Client: The target is a DUF3806 domain-containing protein from Planctomycetia, possibly just one domain of it: MTMAITDGPISDEALQKIRDCARGALDDLGPEVAAEGPAGIVAAIDDIMDQVQQDPGRVAEEEGADPMVYFGALWGEQLVAALGWEWANVDLGLGDPVIGVVSPDRSLAIYPFHFLVNRLNDPGLDVTVALAFNMLVDKAIPPMPPGGYADVMVGVRRIVPRR

The starting binder is an 86-residue miniprotein: MKEILEEFLEALKKELSEEIFKDLGVTFEKIKKIIKQIIDKFGLDYPDKLSASYFKTKNEIVLTIVIYDDDTEKIIKSLTFTAERQ

Here is the predicted structure of the unmutated complex.
Amino acid sequence: MTMAITDGPISDEALQKIRDCARGALDDLGPEVAAEGPAGIVAAIDDIMDQVQQDPGRVAEEEGADPMVYFGALWGEQLVAALGWEWANVDLGLGDPVIGVVSPDRSLAIYPFHFLVNRLNDPGLDVTVALAFNMLVDKAIPPMPPGGYADVMVGVRRIVPRR
Amino acid sequence: MKEILEEFLEALKKELSEEIFKDLGVTFEKIKKIIKQIIDKFGLDYPDKLSASYFKTKNEIVLTIVIYDDDTEKIIKSLTFTAERQ
Repeated sequence: MTMAITDGPISDEALQKIRDCARGALDDLGPEVAAEGPAGIVAAIDDIMDQVQQDPGRVAEEEGADPMVYFGALWGEQLVAALGWEWANVDLGLGDPVIGVVSPDRSLAIYPFHFLVNRLNDPGLDVTVALAFNMLVDKAIPPMPPGGYADVMVGVRRIVPRR
Repeated sequence: MKEILEEFLEALKKELSEEIFKDLGVTFEKIKKIIKQIIDKFGLDYPDKLSASYFKTKNEIVLTIVIYDDDTEKIIKSLTFTAERQ
């Protein structure tokens, strides 16, 4: 028997940490990227995570902080800002809840930290952050059942690899 | 160009079984023809990147095929196919 997926609020402490990390990441990207708005910010995150995926030792040594925490927080904040999604603790029925960003009707979910960890640990997997964001904004992901928590990043894939 | 489209179709076949394509009511050859028609209609450079999204629920399979701008990754065109799962 499969339990239904549910969610609850993240703590104020977790939200404050997310916002602090997102602010730090945005500061690192600089005011020109910030001025491009959510689509430009997400494109910059995508480029940086792709670079870190291909050369992880260089960035980790320089940053001192975990880049998936920084850029995962910033990415999730762009989903909130651009799409009206919200941060939530999602109970997948597999153990402890996972922090994600969910659509208002809970038809869709993204788990920014989990996704970036997986991509940083496996350079054979595409960083599809910008593609997924643009598909969401352009409504190229069709209506999914409310309350289904369909994982956007599982479904979105770049078939022709980046050069 | 021909290699990119074939690579896309092979990757799609690996991701989606023949059984799933039958449930969608679309064959690989139909998808290929539709993509070519869109490229021709919009005058797109053939190396514009192709992508797919694939979602399963308990009851449905949803496949979206997109053509996106190589530089910006903005969506130029998308096609969505939905079928009821068996």

Where do they meet?

Consultant: The binder's first strand pairs with the target's backbone at Gly155 and Arg157, while its first helix rests on the target's Ile159. Its other strands and a loop reach the target helix bearing Leu131 to Asp138 and the proline-rich loop that follows. All structures and effects here are model predictions, plausible but untested by experiment.

Client: Starting with the binder's third strand, is there any binding benefit from Leu79→Val?

Consultant: No predicted benefit, and no harm. Neither side chain keeps up a contact with the target, so shortening it changes little. The parent sequence, our best so far, keeps leucine.

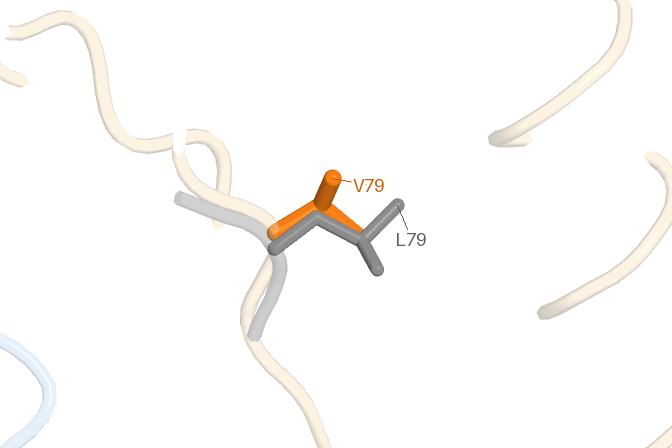
Leu79→Val, with the old side chain gray and the new one orange; target residues, blue in these close-ups, are too distant to appear. These views use one predicted model apiece and draw its polar contacts as dashes; the text goes by what most predictions agree on, which may be fewer bonds.

Client: Briefly, what is the expected effect of Ile75→Tyr?

Consultant: It is expected to diminish binding. In the binder's loop, Ile75 nestles against the target's Asn134, Met135 and Asp138, and its backbone hydrogen-bonds to Asp138. The mutant cannot be placed reliably, so its contacts are unknown, but a large ring may fit this spot poorly.

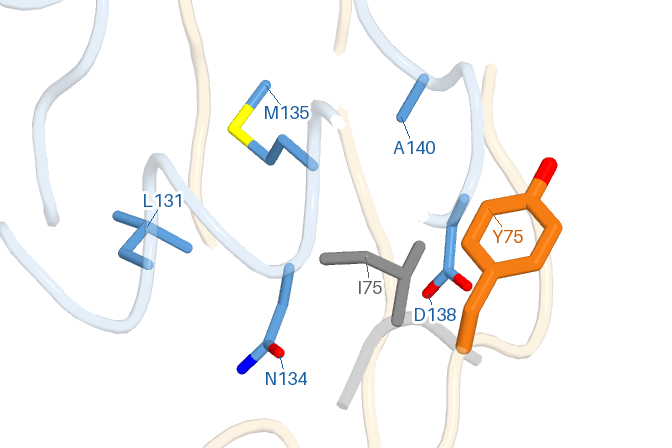
Ile75→Tyr beside the target's Asn134, Met135 and Asp138.

Client: Does the neighboring swap, Lys74→Ile, hurt binding?

Consultant: Yes, it is predicted to hurt. Lys74 only grazes the target's Asn134, and the mutant's binding position is uncertain. So slight a contact doesn't explain the loss.

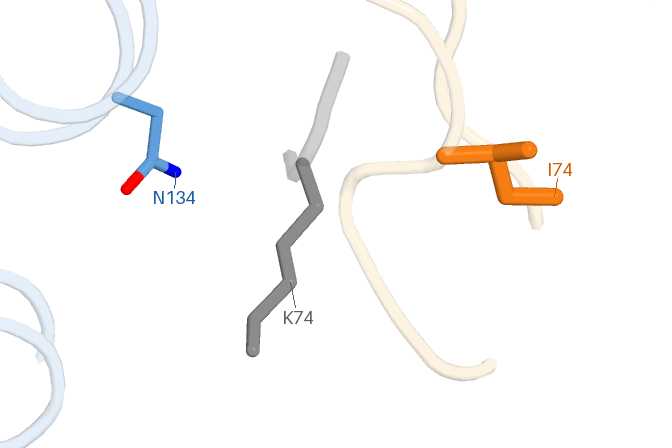
Lys74→Ile near the target's Asn134, with the mutant laid onto the parent's pose.

Client: Does Ile75→Thr help or hurt?

Consultant: It hurts, in the prediction, again without a trustworthy bound arrangement. Threonine branches like isoleucine but is smaller and polar. Taken with tyrosine, this suggests that the patch around the target's Met135 prefers a medium-sized, fully nonpolar partner. Ile75 stays.

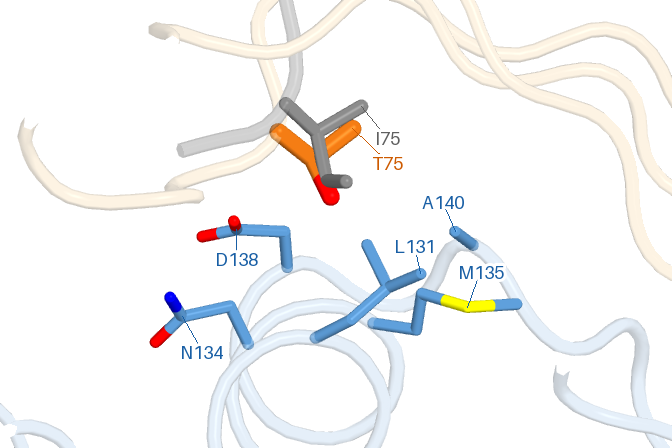
Ile75→Thr with the target's Leu131, Asn134, Met135 and Asp138.

Client: Is anything gained from Thr64→Ser, in the second strand?

Consultant: No benefit or harm is predicted. Threonine brushes the target's Met135, Ala140 and Pro142, whereas serine hydrogen-bonds to the backbone of Ala140. Both offer a small hydroxyl-bearing side chain, which may be why they fare alike. The parent keeps threonine.

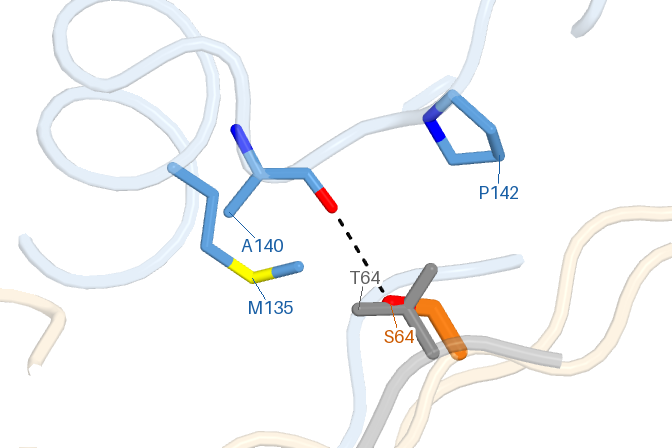
Thr64→Ser near the target's Met135, Ala140 and Pro142.

Client: For my report, what should I expect from Thr64→Arg?

Consultant: Weaker predicted binding. Threonine's light contacts give way to a complex too uncertain to interpret. Since serine is tolerated, I infer that a long, charged side chain is hard to accommodate against this largely nonpolar part of the target.

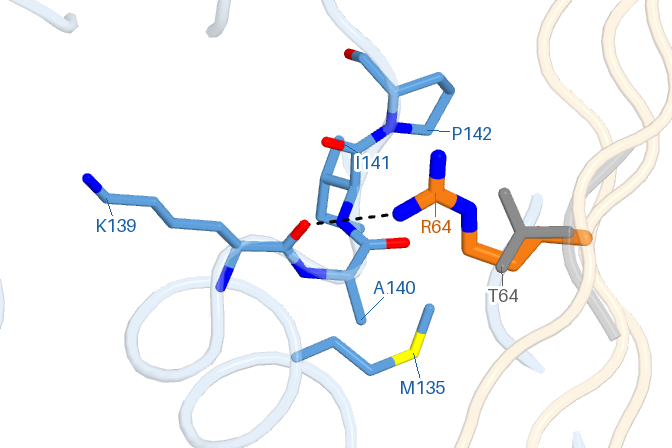
Thr64→Arg beside the target's Met135 and the stretch from Lys139 to Pro142.

Client: Does Phe55→Tyr harm binding?

Consultant: No, modelled binding is essentially unchanged. From the first strand, Phe55 sits against the target's Ile141, Met144, Val152 and Gly155. Tyrosine keeps all but Gly155, and the binder's Ile75 picks up the target's Ala140. The shared ring probably does the work, so phenylalanine remains.

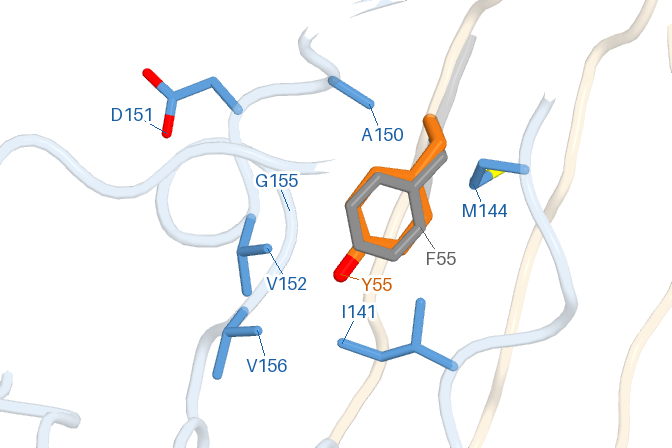
Phe55→Tyr among the target's Ile141, Met144, Val152 and Gly155.

Client: Is Leu50→Tyr a help or a hindrance?

Consultant: Neither, by prediction. Leucine skims the target's Ile159 and Val160, and tyrosine skims only Val160. Elsewhere, the binder's Thr72 gains a backbone hydrogen bond to the target's Asn134, while its Ala11 loses touch with Ile159. These shifts may offset each other, and the swap is not kept.

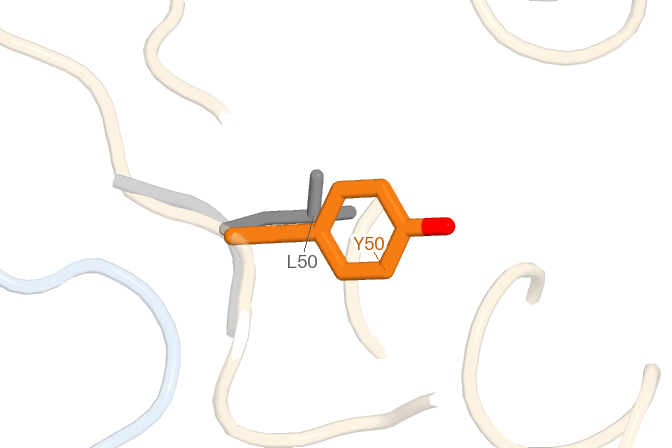
Leu50→Tyr, with no target residue near enough to be drawn.

Client: Any binding benefit from Glu73→Asp?

Consultant: Yes, a predicted benefit. Both acids, in the binder's loop, form salt bridges with the target's Arg158 and Arg162 and a backbone hydrogen bond to Asn134, and both lie near its like-charged Asp46. Aspartate trades glutamate's hydrogen bond to the Leu131 backbone for close contact with Ala130 and Leu131. The shorter chain plausibly seats the same charge more snugly. This mutant becomes the parent sequence.

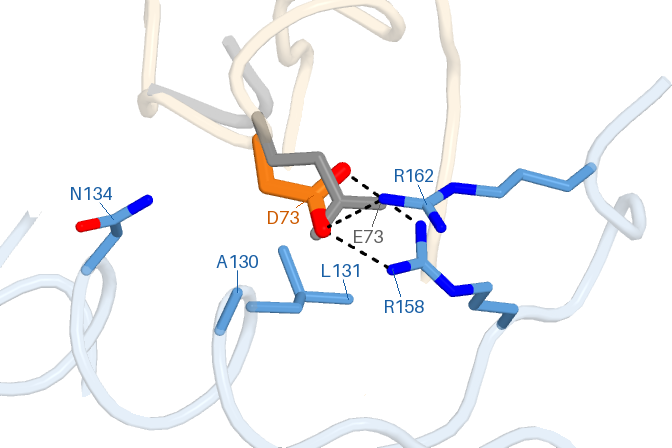
Glu73→Asp with the target's Ala130, Leu131, Asn134, Arg158 and Arg162.

Client: In short, how should Ser53→Asn affect binding?

Consultant: It is expected to have no real effect. Serine lies against the target's Val156. Asparagine keeps that contact, reaches Gly155 and hydrogen-bonds to the backbones of Val152 and Val156. However, the binder's Tyr54 loses its backbone bond to Gly155, which may cancel the gain. Serine stays.

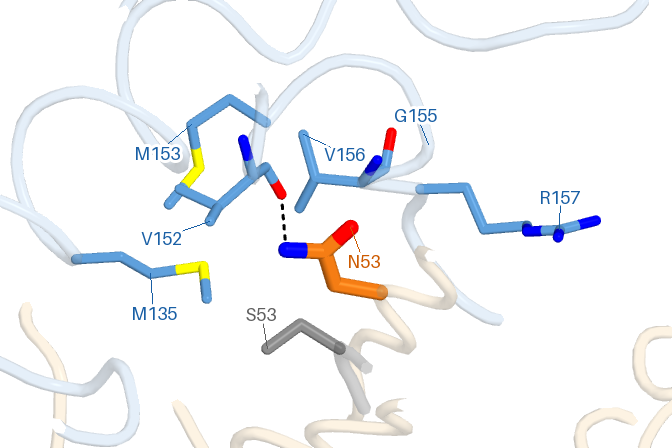
Ser53→Asn beside the target's Val152, Gly155 and Val156.

Client: Does the combination Ala52→Pro/Thr57→Val/Glu60→Lys hurt?

Consultant: No, it is predicted to help. Pro52 retains alanine's contact with the target's Ile159 and also leans on Arg157. Where threonine met only the target's Pro145, the nonpolar Val57 also meets Met144, Gly148 and Ala150. Glu60 had no lasting contact, but Lys60 lies along Pro145 and hydrogen-bonds to the backbone of Pro143. The binder's Val62 gains Met144 too.

Fuller coverage of the target's proline-rich loop is a plausible cause, though no single swap can be credited. All three enter the parent sequence.

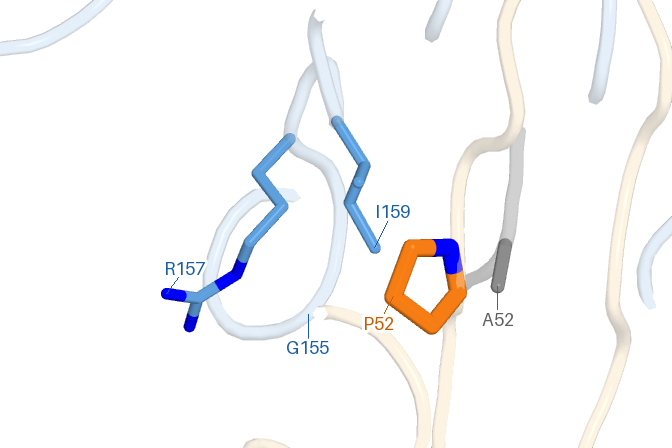
Ala52→Pro, one of the three swaps, with the target's Gly155, Arg157 and Ile159.

Client: In the first helix, does Ala11→Lys help or hurt?

Consultant: The prediction is that it hurts. Alanine's methyl group rests on the target's Ile159, while lysine finds no stable partner. A salt bridge appears between the binder's Asp70 and the target's Arg158, but apparently doesn't compensate. A long, charged chain seems ill suited to this nonpolar contact.

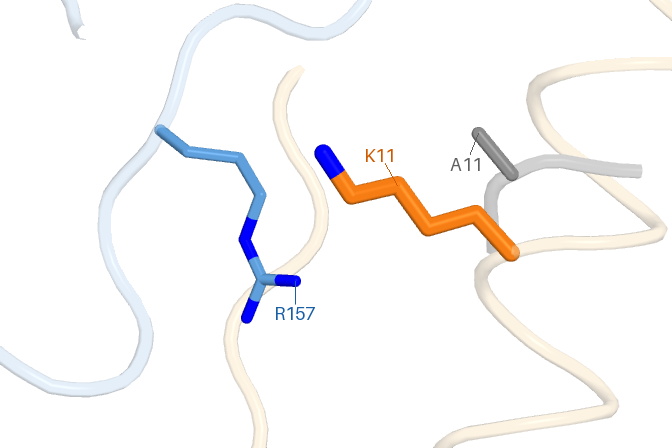
Ala11→Lys near the target's Arg157, with the old binder laid onto the new pose.

Client: Is there any benefit from Ala11→Trp/Leu50→Tyr/Val57→Tyr?

Consultant: None. Together they are a large predicted liability. Trp11 keeps alanine's contact with the target's Ile159 and adds Arg157, and the Asp70 salt bridge appears here as well. But Tyr50 merely brushes Ile159, with which leucine shares a backbone hydrogen bond in the current parent. Tyr57 holds the target's Pro145 and Gly148 while losing valine's Met144 and Ala150.

Three bulky rings may be more than the interface can seat. Tyr50 alone was harmless in an earlier parent, but I can't assign the blame to one swap.

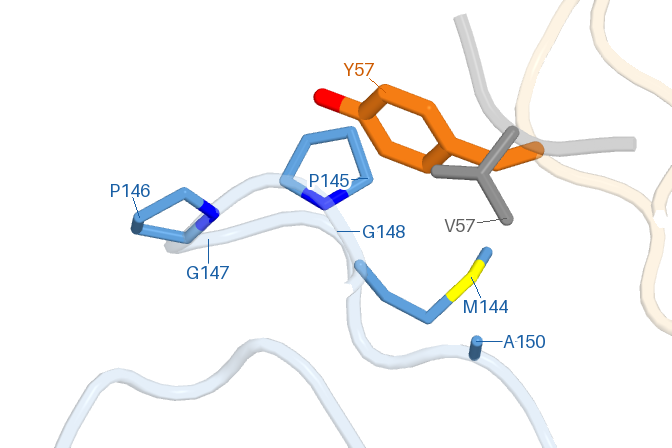
Val57→Tyr, one of the three swaps, beside the target's Met144 to Gly148 and Ala150.

Client: What is the expected effect of Phe8→Leu?

Consultant: It is expected to enhance binding. In the parent's first helix, phenylalanine presses on the target's Ile159 and Pro161, whereas leucine only skims Ile159 and Val160. Far away, the binder's Lys58 gains contact with the target's Pro145. The lighter local contacts don't explain the gain, though a smaller side chain might let the binder settle differently. Leu8 is carried forward.

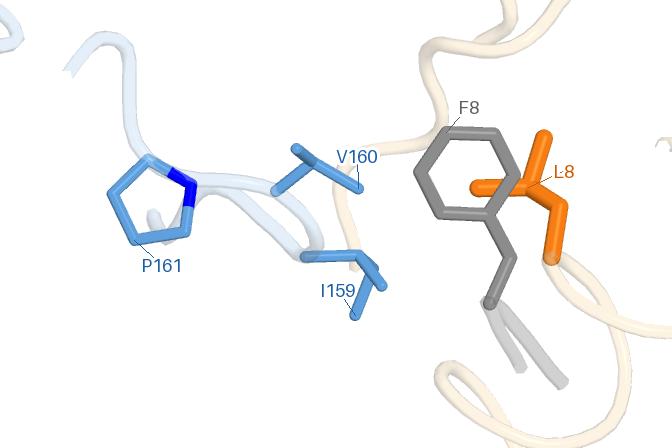
Phe8→Leu next to the target's Ile159, Val160 and Pro161.

Client: Does Lys49→Met hurt binding?

Consultant: No, the model says it helps. Lysine, in the first strand, has no consistent target contact. Methionine settles on the target's Val160, and the binder's Leu8 and Ala11 now both rest on Ile159. Replacing a charge with a flexible, oily chain probably consolidates this hydrophobic cluster. The parent sequence takes Met49.

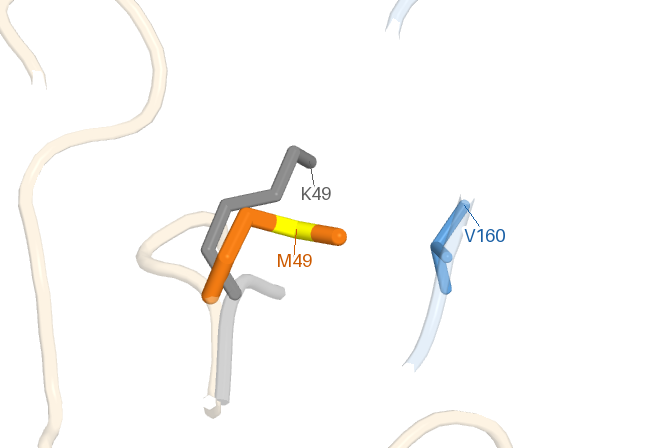
Lys49→Met beside the target's Val160.

Client: Does Tyr54→Leu help or hurt?

Consultant: It hurts badly, according to the prediction. Tyr54 makes a backbone-to-backbone hydrogen bond with the target's Gly155, which leucine hardly reaches. The binder's Val57 gains the target's Pro145, but its Leu8, Ala11 and Leu50 all lose their hold on Ile159. Leucine has the same backbone groups, so the effect is presumably indirect: tyrosine may support the strand's shape and the helix's placement. Tyr54 stays.

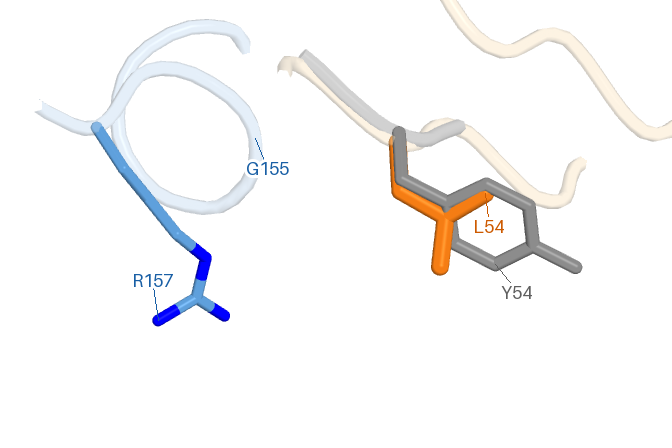
Tyr54→Leu near the target's Gly155 and Arg157.

Client: Which design comes out best overall?

Consultant: The one carrying Phe8→Leu/Lys49→Met/Ala52→Pro/Thr57→Val/Glu60→Lys/Glu73→Asp. It is predicted to bind far better than the start, with a confidently modelled interface. Its sequence is: MKEILEELLEALKKELSEEIFKDLGVTFEKIKKIIKQIIDKFGLDYPDMLSPSYFKVKNKIVLTIVIYDDDTDKIIKSLTFTAERQ

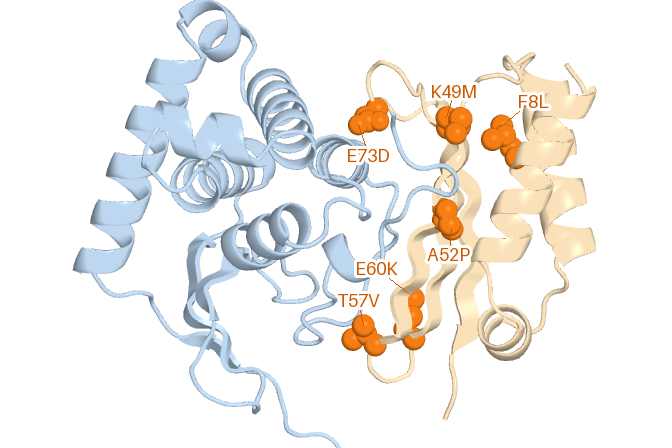
The whole final complex, with the target pale blue, the binder pale orange and side chains that differ from the start as orange spheres.

Client: So what does this target want from a binder?

Consultant: The predictions favor a strand paired with the target's Gly155 and Arg157, with tyrosine kept at binder position 54 and a nonpolar surface on either side. On one side, the binder's Leu8, Ala11, Leu12, Leu50 and Pro52 surround the target's Ile159, Met49 covers Val160, and Glu15 forms a salt bridge with Arg157. On the other, an aromatic ring at 55 meets the target's Ile141, Met144 and Val152, while Val57, Lys60 and Val62 line its proline-rich loop. Pro52, Val57 and Lys60 are supported only as a set.

They also favor a small hydroxyl-bearing residue at binder position 64, a short acid at 73 facing the target's Arg158 and Arg162, and isoleucine at 75 against its Met135.

They argue against lysine at 11, leucine at 54, arginine at 64, isoleucine at 74, tyrosine or threonine at 75, and large rings at 11, 50 and 57 together. New hydrogen bonds or salt bridges don't guarantee better predicted binding, especially when existing contacts are lost along the way.